Client: My target is a FeoA-like domain protein from Desulfobulbales: MHCCCGTERKGTGLSSSFPLAFAGEGEKVKIVFFRGGAVMRERLLSMGICPEDEIVIVQKHDGGAVLVAREGNRVALGGGMAHKINVIRC

The starting minibinder is: SRRAARRLVLELQRLLYQGRPGEAFRVAERRLREFGLSERTRRRAERFLRSFIKSFVMYLRLPEASEEADRAIGQHMIREVVQIIREGQQ

Computed backbone of the complex, before any changes:
């Protein structure tokens, strides 16, 4: 199934990425990488949040906390986590 | 206009780097009135910018804050403000 962006990785993709905490409600984004080291990475992976996943922002709360949808499942991410998940627009 | 949106977002980022979030809220409200928007569109843009300010305050507390990340965040915010304005013209 194709990403809504319709493109494979290009040489400049990482420079356009931004923290998930700044995505708007209803926006579809693709996870590029995590910040914050191995402990944060393992925590996010255990929650089912993986690089290359496409997610939709269902709700945003103050401080950057978000509720996202991934393949029909909803995941709640605290503001600290949402700031460490870098995404690109789809 | 896109130029006016860029100036606003950059001014908000500058104020937030200076630790002046209260002034950033007031500037956002005041500057949005200068765009000649319907009340509905202005309120939508204001809600978006309030969310941006709160998320950026939290972001600045992270050790991963950087000029590259600031630029990417700013570009995304500018695009979103422009999109809100254009959607309100329909």
């Amino acid at each position: 199934m194709h990403c809504c962006c319709g493109t494979e990785r290009k040489g400049t993709g990482l420079s356009s990425s931004f923290p998930l905490a700044f995505a708007g409600e209803g926006e579809k984004v693709k996870i590029v990488f995590f910040r914050g080291g191995a402990v944060m990475r393992e925590r996010l992976l255990s929650m089912g949040i993986c690089p290359e996943d496409e997610i939709v922002i269902v709700q945003k709360h103050d401080g950057g906390a978000v509720l996202v949808a991934r393949e029909g499942n909803r995941v709640a991410l605290g503001g600290g986590m949402a700031h460490k998940i870098n995404v690109i627009r789809c | 206009s896109r130029r006016a949106a860029r100036r606003l977002v950059l001014e908000l980022q500058r104020l937030l780097y200076q630790g002046r979030p209260g002034e950033a809220f007031r500037v956002a409200e005041r500057r949005l009135r200068e765009f000649g928007l319907s009340e509905r569109t202005r309120r939508r843009a204001e809600r978006f910018l309030r969310s941006f300010i709160k998320s950026f305050v939290m972001y600045l507390r992270l050790p991963e804050a950087s000029e590259e990340a600031d630029r990417a965040i700013g570009q995304h915010m500018i695009r979103e403000v422009v999109q809100i304005i254009r959607e309100g013209q329909q």

What does the site look like?

Consultant: Every structure and binding effect here is computed rather than measured. Binder helices 3 and 4 gather around the target's F22, with its F18, P19 and H83 offering further packing surface. Charged target residues border the site: E27, R35, K60, D62, K84 and R89. The starting design is our first reference.

Client: How would binding shift with F56L+H76N+E80Y? Binder F56 and H76 touch target F22, H76 also hydrogen-bonds to its backbone, and binder E80 sits near target E27.

Consultant: It would likely weaken. No reliable bound arrangement emerges. Losing two rings at F22 may be responsible, though the mutations aren't tested separately.

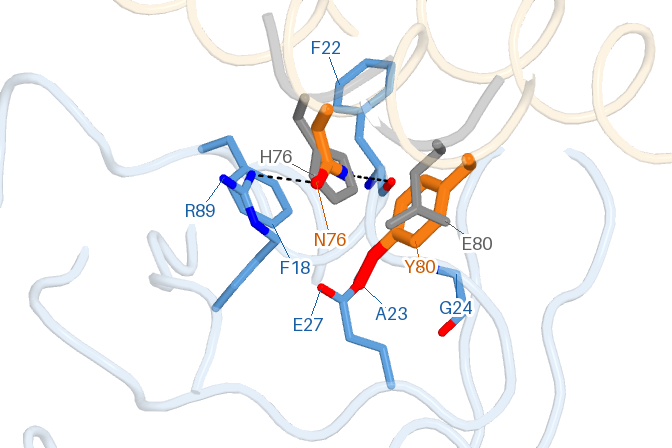
H76N+E80Y near target F18, F22, E27 and R89, with old side chains gray, new ones orange and target residues blue. Only one of the repeated predictions is pictured each time, with dashes for its possible hydrogen bonds; the text goes by what most predictions agree on, which may be fewer bonds.

Client: Which direction does binding move with F52Y+E68F+M77R? Binder F52 and M77 rest on target F22, while E68, in helix 4, has no steady partner.

Consultant: Downward, in the prediction, with no settled pose. Arginine may be costly beside the nonpolar ring of F22.

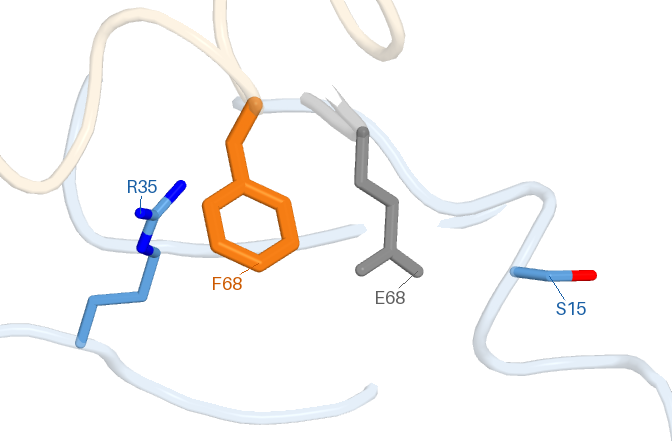
E68F, overlaid on the reference pose, near target S15 and R35.

Client: What's the outcome of F52Y+L62V? In binder helix 3, F52 meets target F22 and L62 meets target H83.

Consultant: A predicted reduction. The binder's placement becomes uncertain. Tyrosine adds a hydroxyl that may be awkward to bury, and valine is shorter and less suited to a helix than leucine.

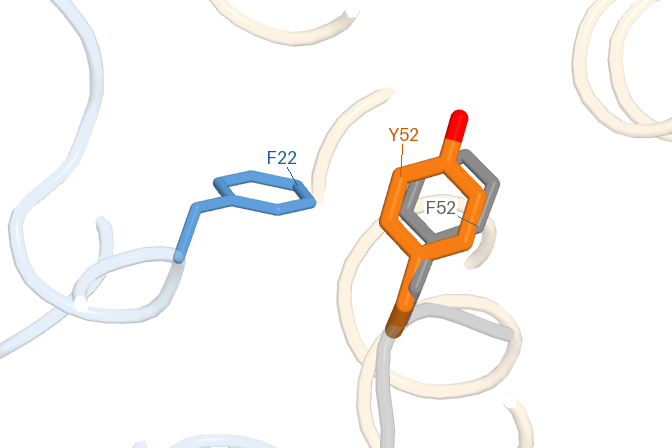
F52Y beside target F22.

Client: Does Y59N+L62Y lose or gain affinity? These helix 3 positions lie against target F22 and H83, respectively.

Consultant: It is expected to lose affinity. There is no dependable complex to inspect, but asparagine gives up an aromatic surface, and tyrosine could crowd H83.

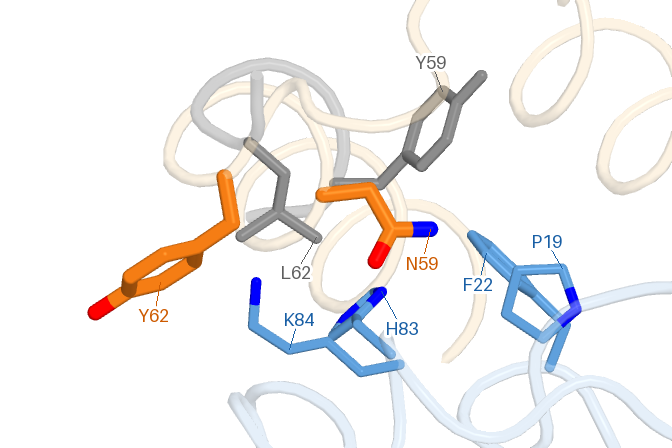
Y59N+L62Y, overlaid on the reference pose, with target P19, F22, H83 and K84.

Client: Is Y59K+E64Q a downgrade? Binder Y59 touches target F22, and the loop residue E64 lies against target R35 and forms a salt bridge with target K84.

Consultant: Yes, a predicted downgrade, without a clear binding mode. Plausibly, it puts a charge beside a hydrophobic ring while removing one that had a partner.

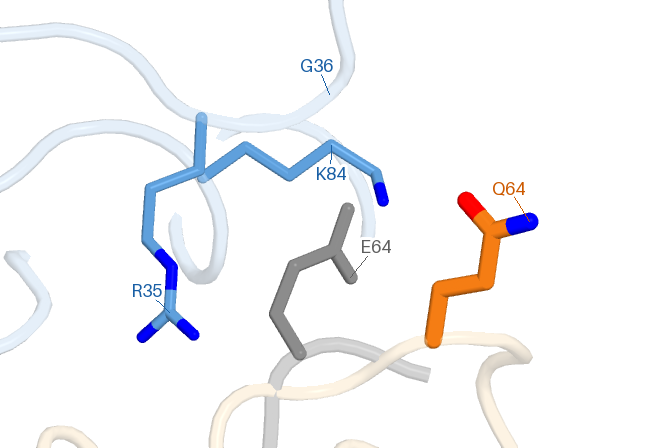
E64Q, overlaid on the reference pose, near target R35 and K84.

Client: How would binding shift with M58L+I73Y? Binder M58 contacts the target's G63 and H83, and I73, in helix 4, sits on the target's P19 and F22.

Consultant: It would likely weaken. The variant finds no convincing placement, perhaps because tyrosine is too bulky for the space isoleucine fills.

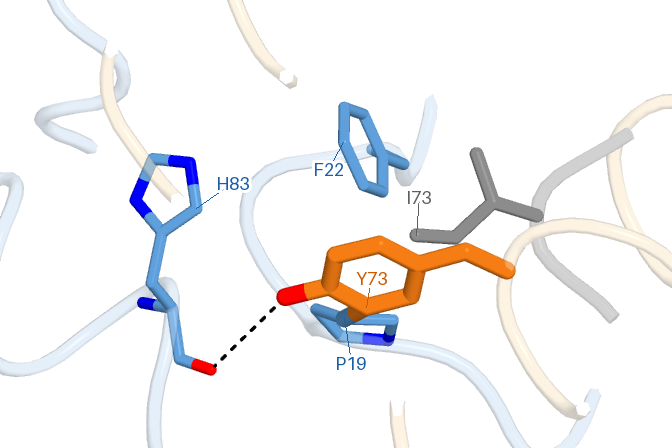
I73Y with target P19, F22 and H83.

Client: Which way does it move with S51E+I73L+M77F? Binder S51 grazes target K60, while I73 and M77 both meet target F22.

Consultant: Predicted binding moves downward, and the pose is unresolved. Glutamate could in principle pair with K60, but reshaping two side chains against F22 may outweigh any benefit.

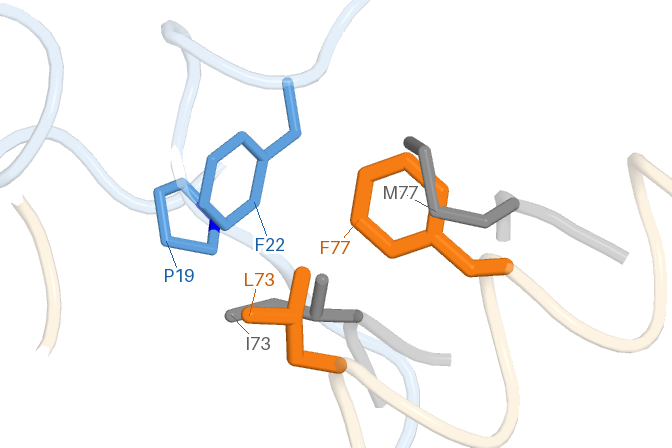
I73L+M77F beside target P19 and F22.

Client: What comes of F56H+E68L+H76I? Binder F56 touches target F22, E68 has no lasting contact, and H76 meets the target's F18, F22 and R89.

Consultant: A computed reduction, with no trustworthy pose, so the start remains the reference. Isoleucine's side chain cannot hydrogen-bond to the F22 backbone, and histidine is more polar than phenylalanine. Either could matter.

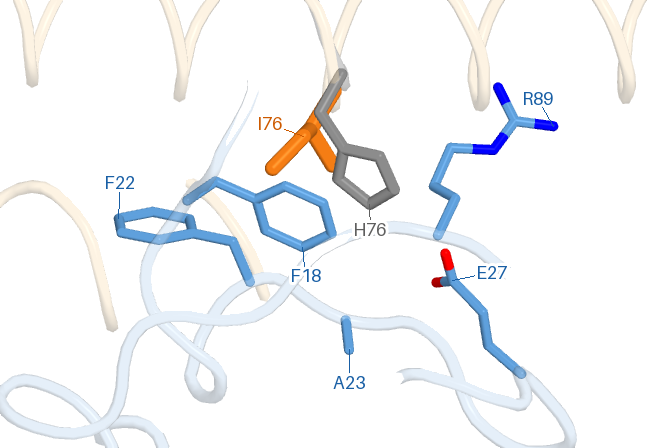
H76I, overlaid on the reference pose, among target F18, F22, E27 and R89.

Client: Does S55A+R79D+E80F lose or gain affinity? Binder S55, in helix 3, touches target F22. In helix 4, R79 lies near target R89 and E80 near target E27.

Consultant: It gains a great deal of predicted affinity and becomes the reference. Binder A55 nestles against target A21 and F22, D79 meets target R89, and F80 covers target G24 and E27. Elsewhere, binder F48 now reaches G24 and binder Q83 hydrogen-bonds to R89. Relieving two like-charge pairings while adding nonpolar surface probably helps, though no single mutation can take the credit.

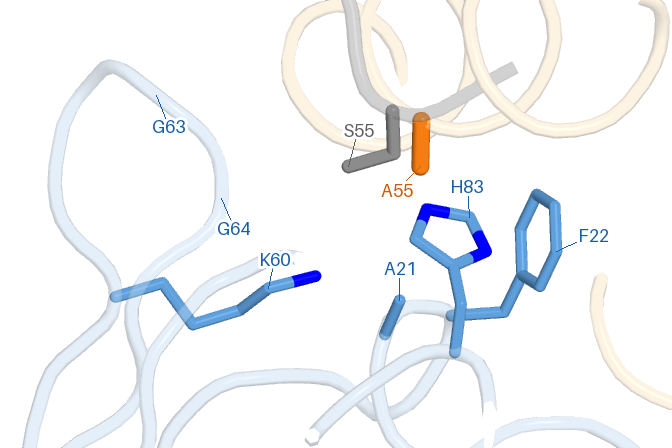
S55A with target A21, F22, K60 and H83.

Client: Is F48M+K54N+E64V a downgrade from that reference? Binder F48 rests on target G24, while K54 and E64 form salt bridges with target D62 and K84.

Consultant: Yes, a large predicted downgrade. Binder M48 still meets G24 and V64 touches target R35, but both salt bridges disappear, and binder M77 leaves target F22. The lost charge pairs are the likeliest cause.

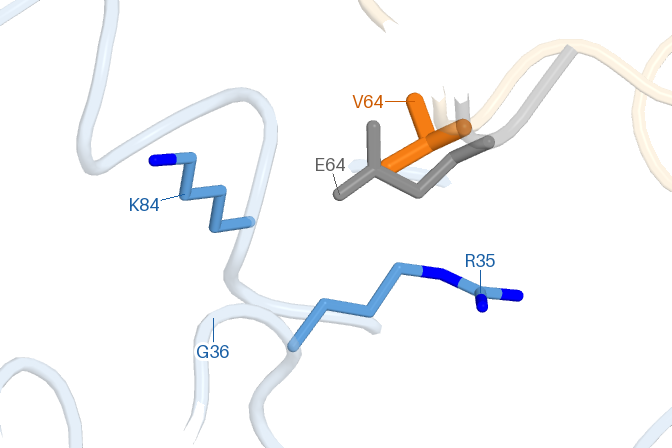
E64V near target R35, G36 and K84.

Client: How would binding shift with F52M+P63G? Binder F52 touches target F22, and P63, in the loop, has no steady contact.

Consultant: It would probably strengthen, and this design becomes the reference. M52 keeps the F22 contact, though binder M77 loses it. Binder E64 packs less against target K84 but keeps that salt bridge and adds one to target R35. Glycine may let the loop adjust, or methionine may simply fit better.

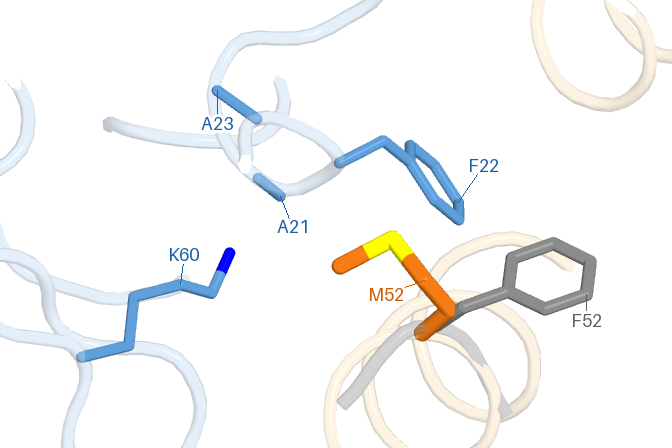
F52M with target A21, F22, A23 and K60.

Client: Which direction with E64K+Q83H? Binder E64 pairs with target R35 and K84, and Q83, in helix 4, hydrogen-bonds to target R89.

Consultant: Sharply downward, by prediction, with no reliable complex. Lysine would face two positive residues, so repulsion is a likely reason. Histidine might also miss the bond to R89.

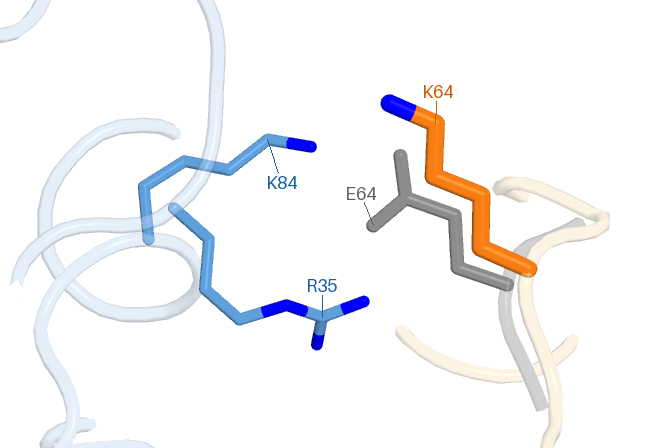
E64K, overlaid on the reference pose, near target R35 and K84.

Client: What's the outcome of L62Q+I73W? Binder L62 leans on target H83, and I73 on target P19 and F22.

Consultant: A large predicted reduction, leaving the pose undefined. Tryptophan may overfill a spot shaped for isoleucine, while glutamine makes a nonpolar contact polar.

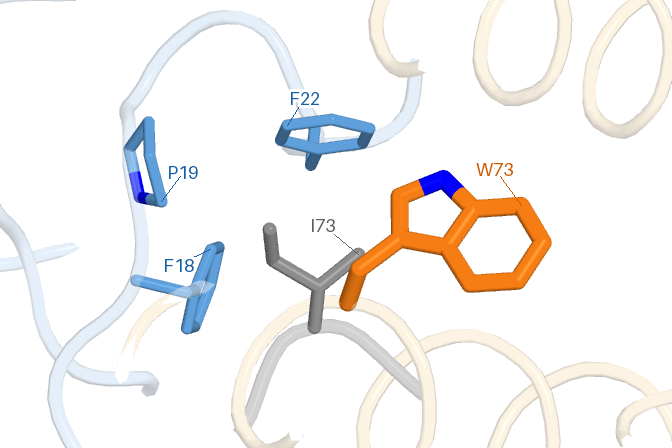
I73W, overlaid on the reference pose, with target F18, P19 and F22.

Client: Does F48L+K54N+A72T lose or gain affinity? Binder F48 meets target G24, K54 pairs with target D62, and A72, in helix 4, brushes target S15, S17 and F18.

Consultant: It loses heavily in modelled affinity and has no clear placement. K54N again removes the charge facing D62, and branched threonine may fit poorly, but their effects can't be separated from that of F48L.

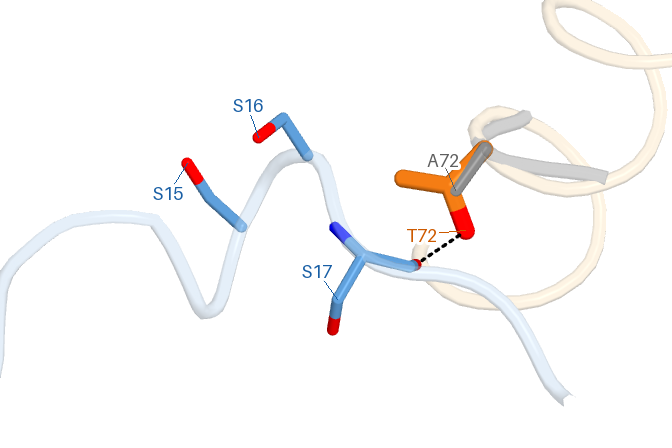
A72T beside target S15, S16 and S17.

Client: Should I consider E68L+F80K a downgrade? Binder E68 only skims target S15, and F80 lies over target G24 and E27.

Consultant: Yes, a computed downgrade. L68 just grazes target L14 and S15. K80 touches E27 without forming a salt bridge and no longer covers G24, which suggests that packing matters more here than an opposite charge.

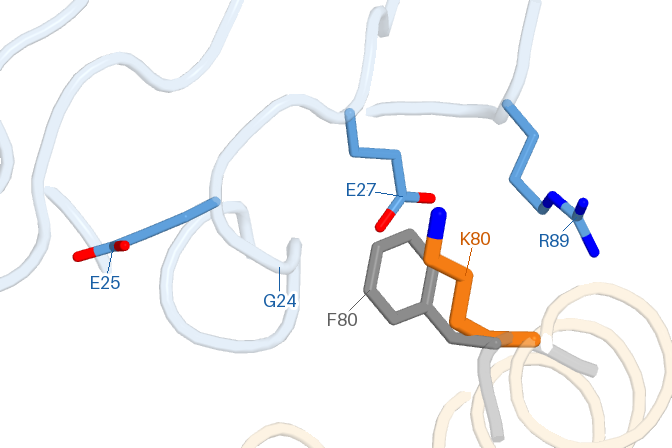
F80K with target G24, E25, E27 and R89.

Client: How would binding shift with M52S+M58K? In binder helix 3, M52 touches target F22, and M58 touches the target's G79 and H83.

Consultant: It would probably strengthen, so both mutations are kept. S52 hardly reaches F22, and K58 retains only H83. These contacts don't explain the gain.

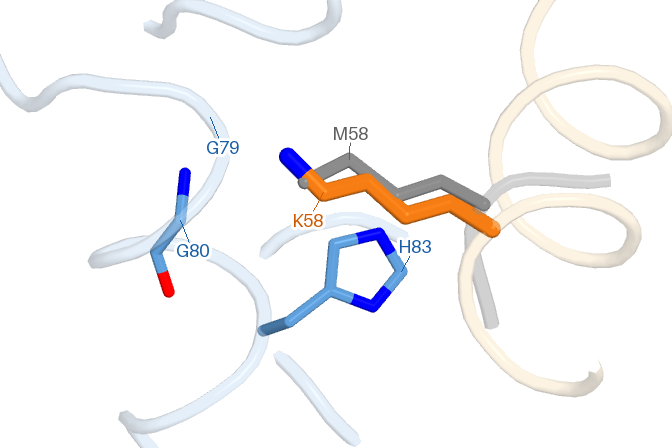
M58K near target G79, G80 and H83.

Client: Which design ranks best overall?

Consultant: That one, which is predicted to bind far better than the start and has a confidently modelled interface. It carries F52S+S55A+M58K+P63G+R79D+E80F: SRRAARRLVLELQRLLYQGRPGEAFRVAERRLREFGLSERTRRRAERFLRSSIKAFVKYLRLGEASEEADRAIGQHMIDFVVQIIREGQQ

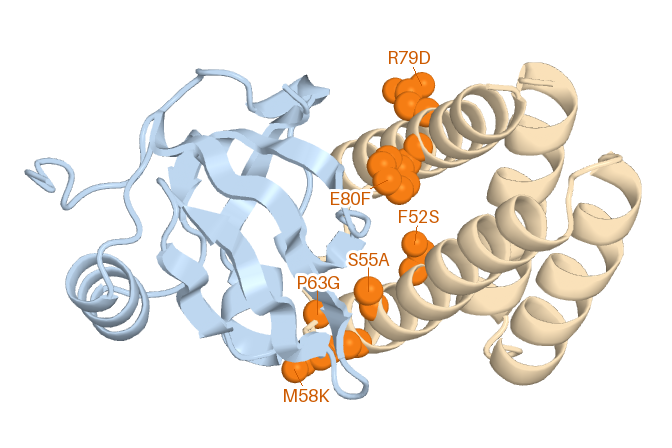
The final complex, with the target pale blue, the binder pale orange and side chains that differ from the start as orange spheres.

Client: So what does this target want from a binder?

Consultant: The predictions favor a close, largely nonpolar fit around target F22: small A55, aromatic F56 and Y59, and branched I73, with H76 bonding to the target backbone. Binder L62 supplies a nonpolar contact to target H83, and the rings of F48 and F80 cover target G24. Binder positions 52 and 58 accept serine and lysine, and 63 accepts glycine.

Around that core, they favor complementary polar partners: binder E64 with target R35 and K84, binder K54 with target D62, binder R47 with target E25, and hydrogen bonds from binder S51 and Q83 to target K60 and R89.

They disfavor like charges facing target E27 or R89, removing the charges at binder 54 and 64, large rings at 73, and polar replacements at 56 or 59. Because every design combines mutations, each single-position preference remains an inference.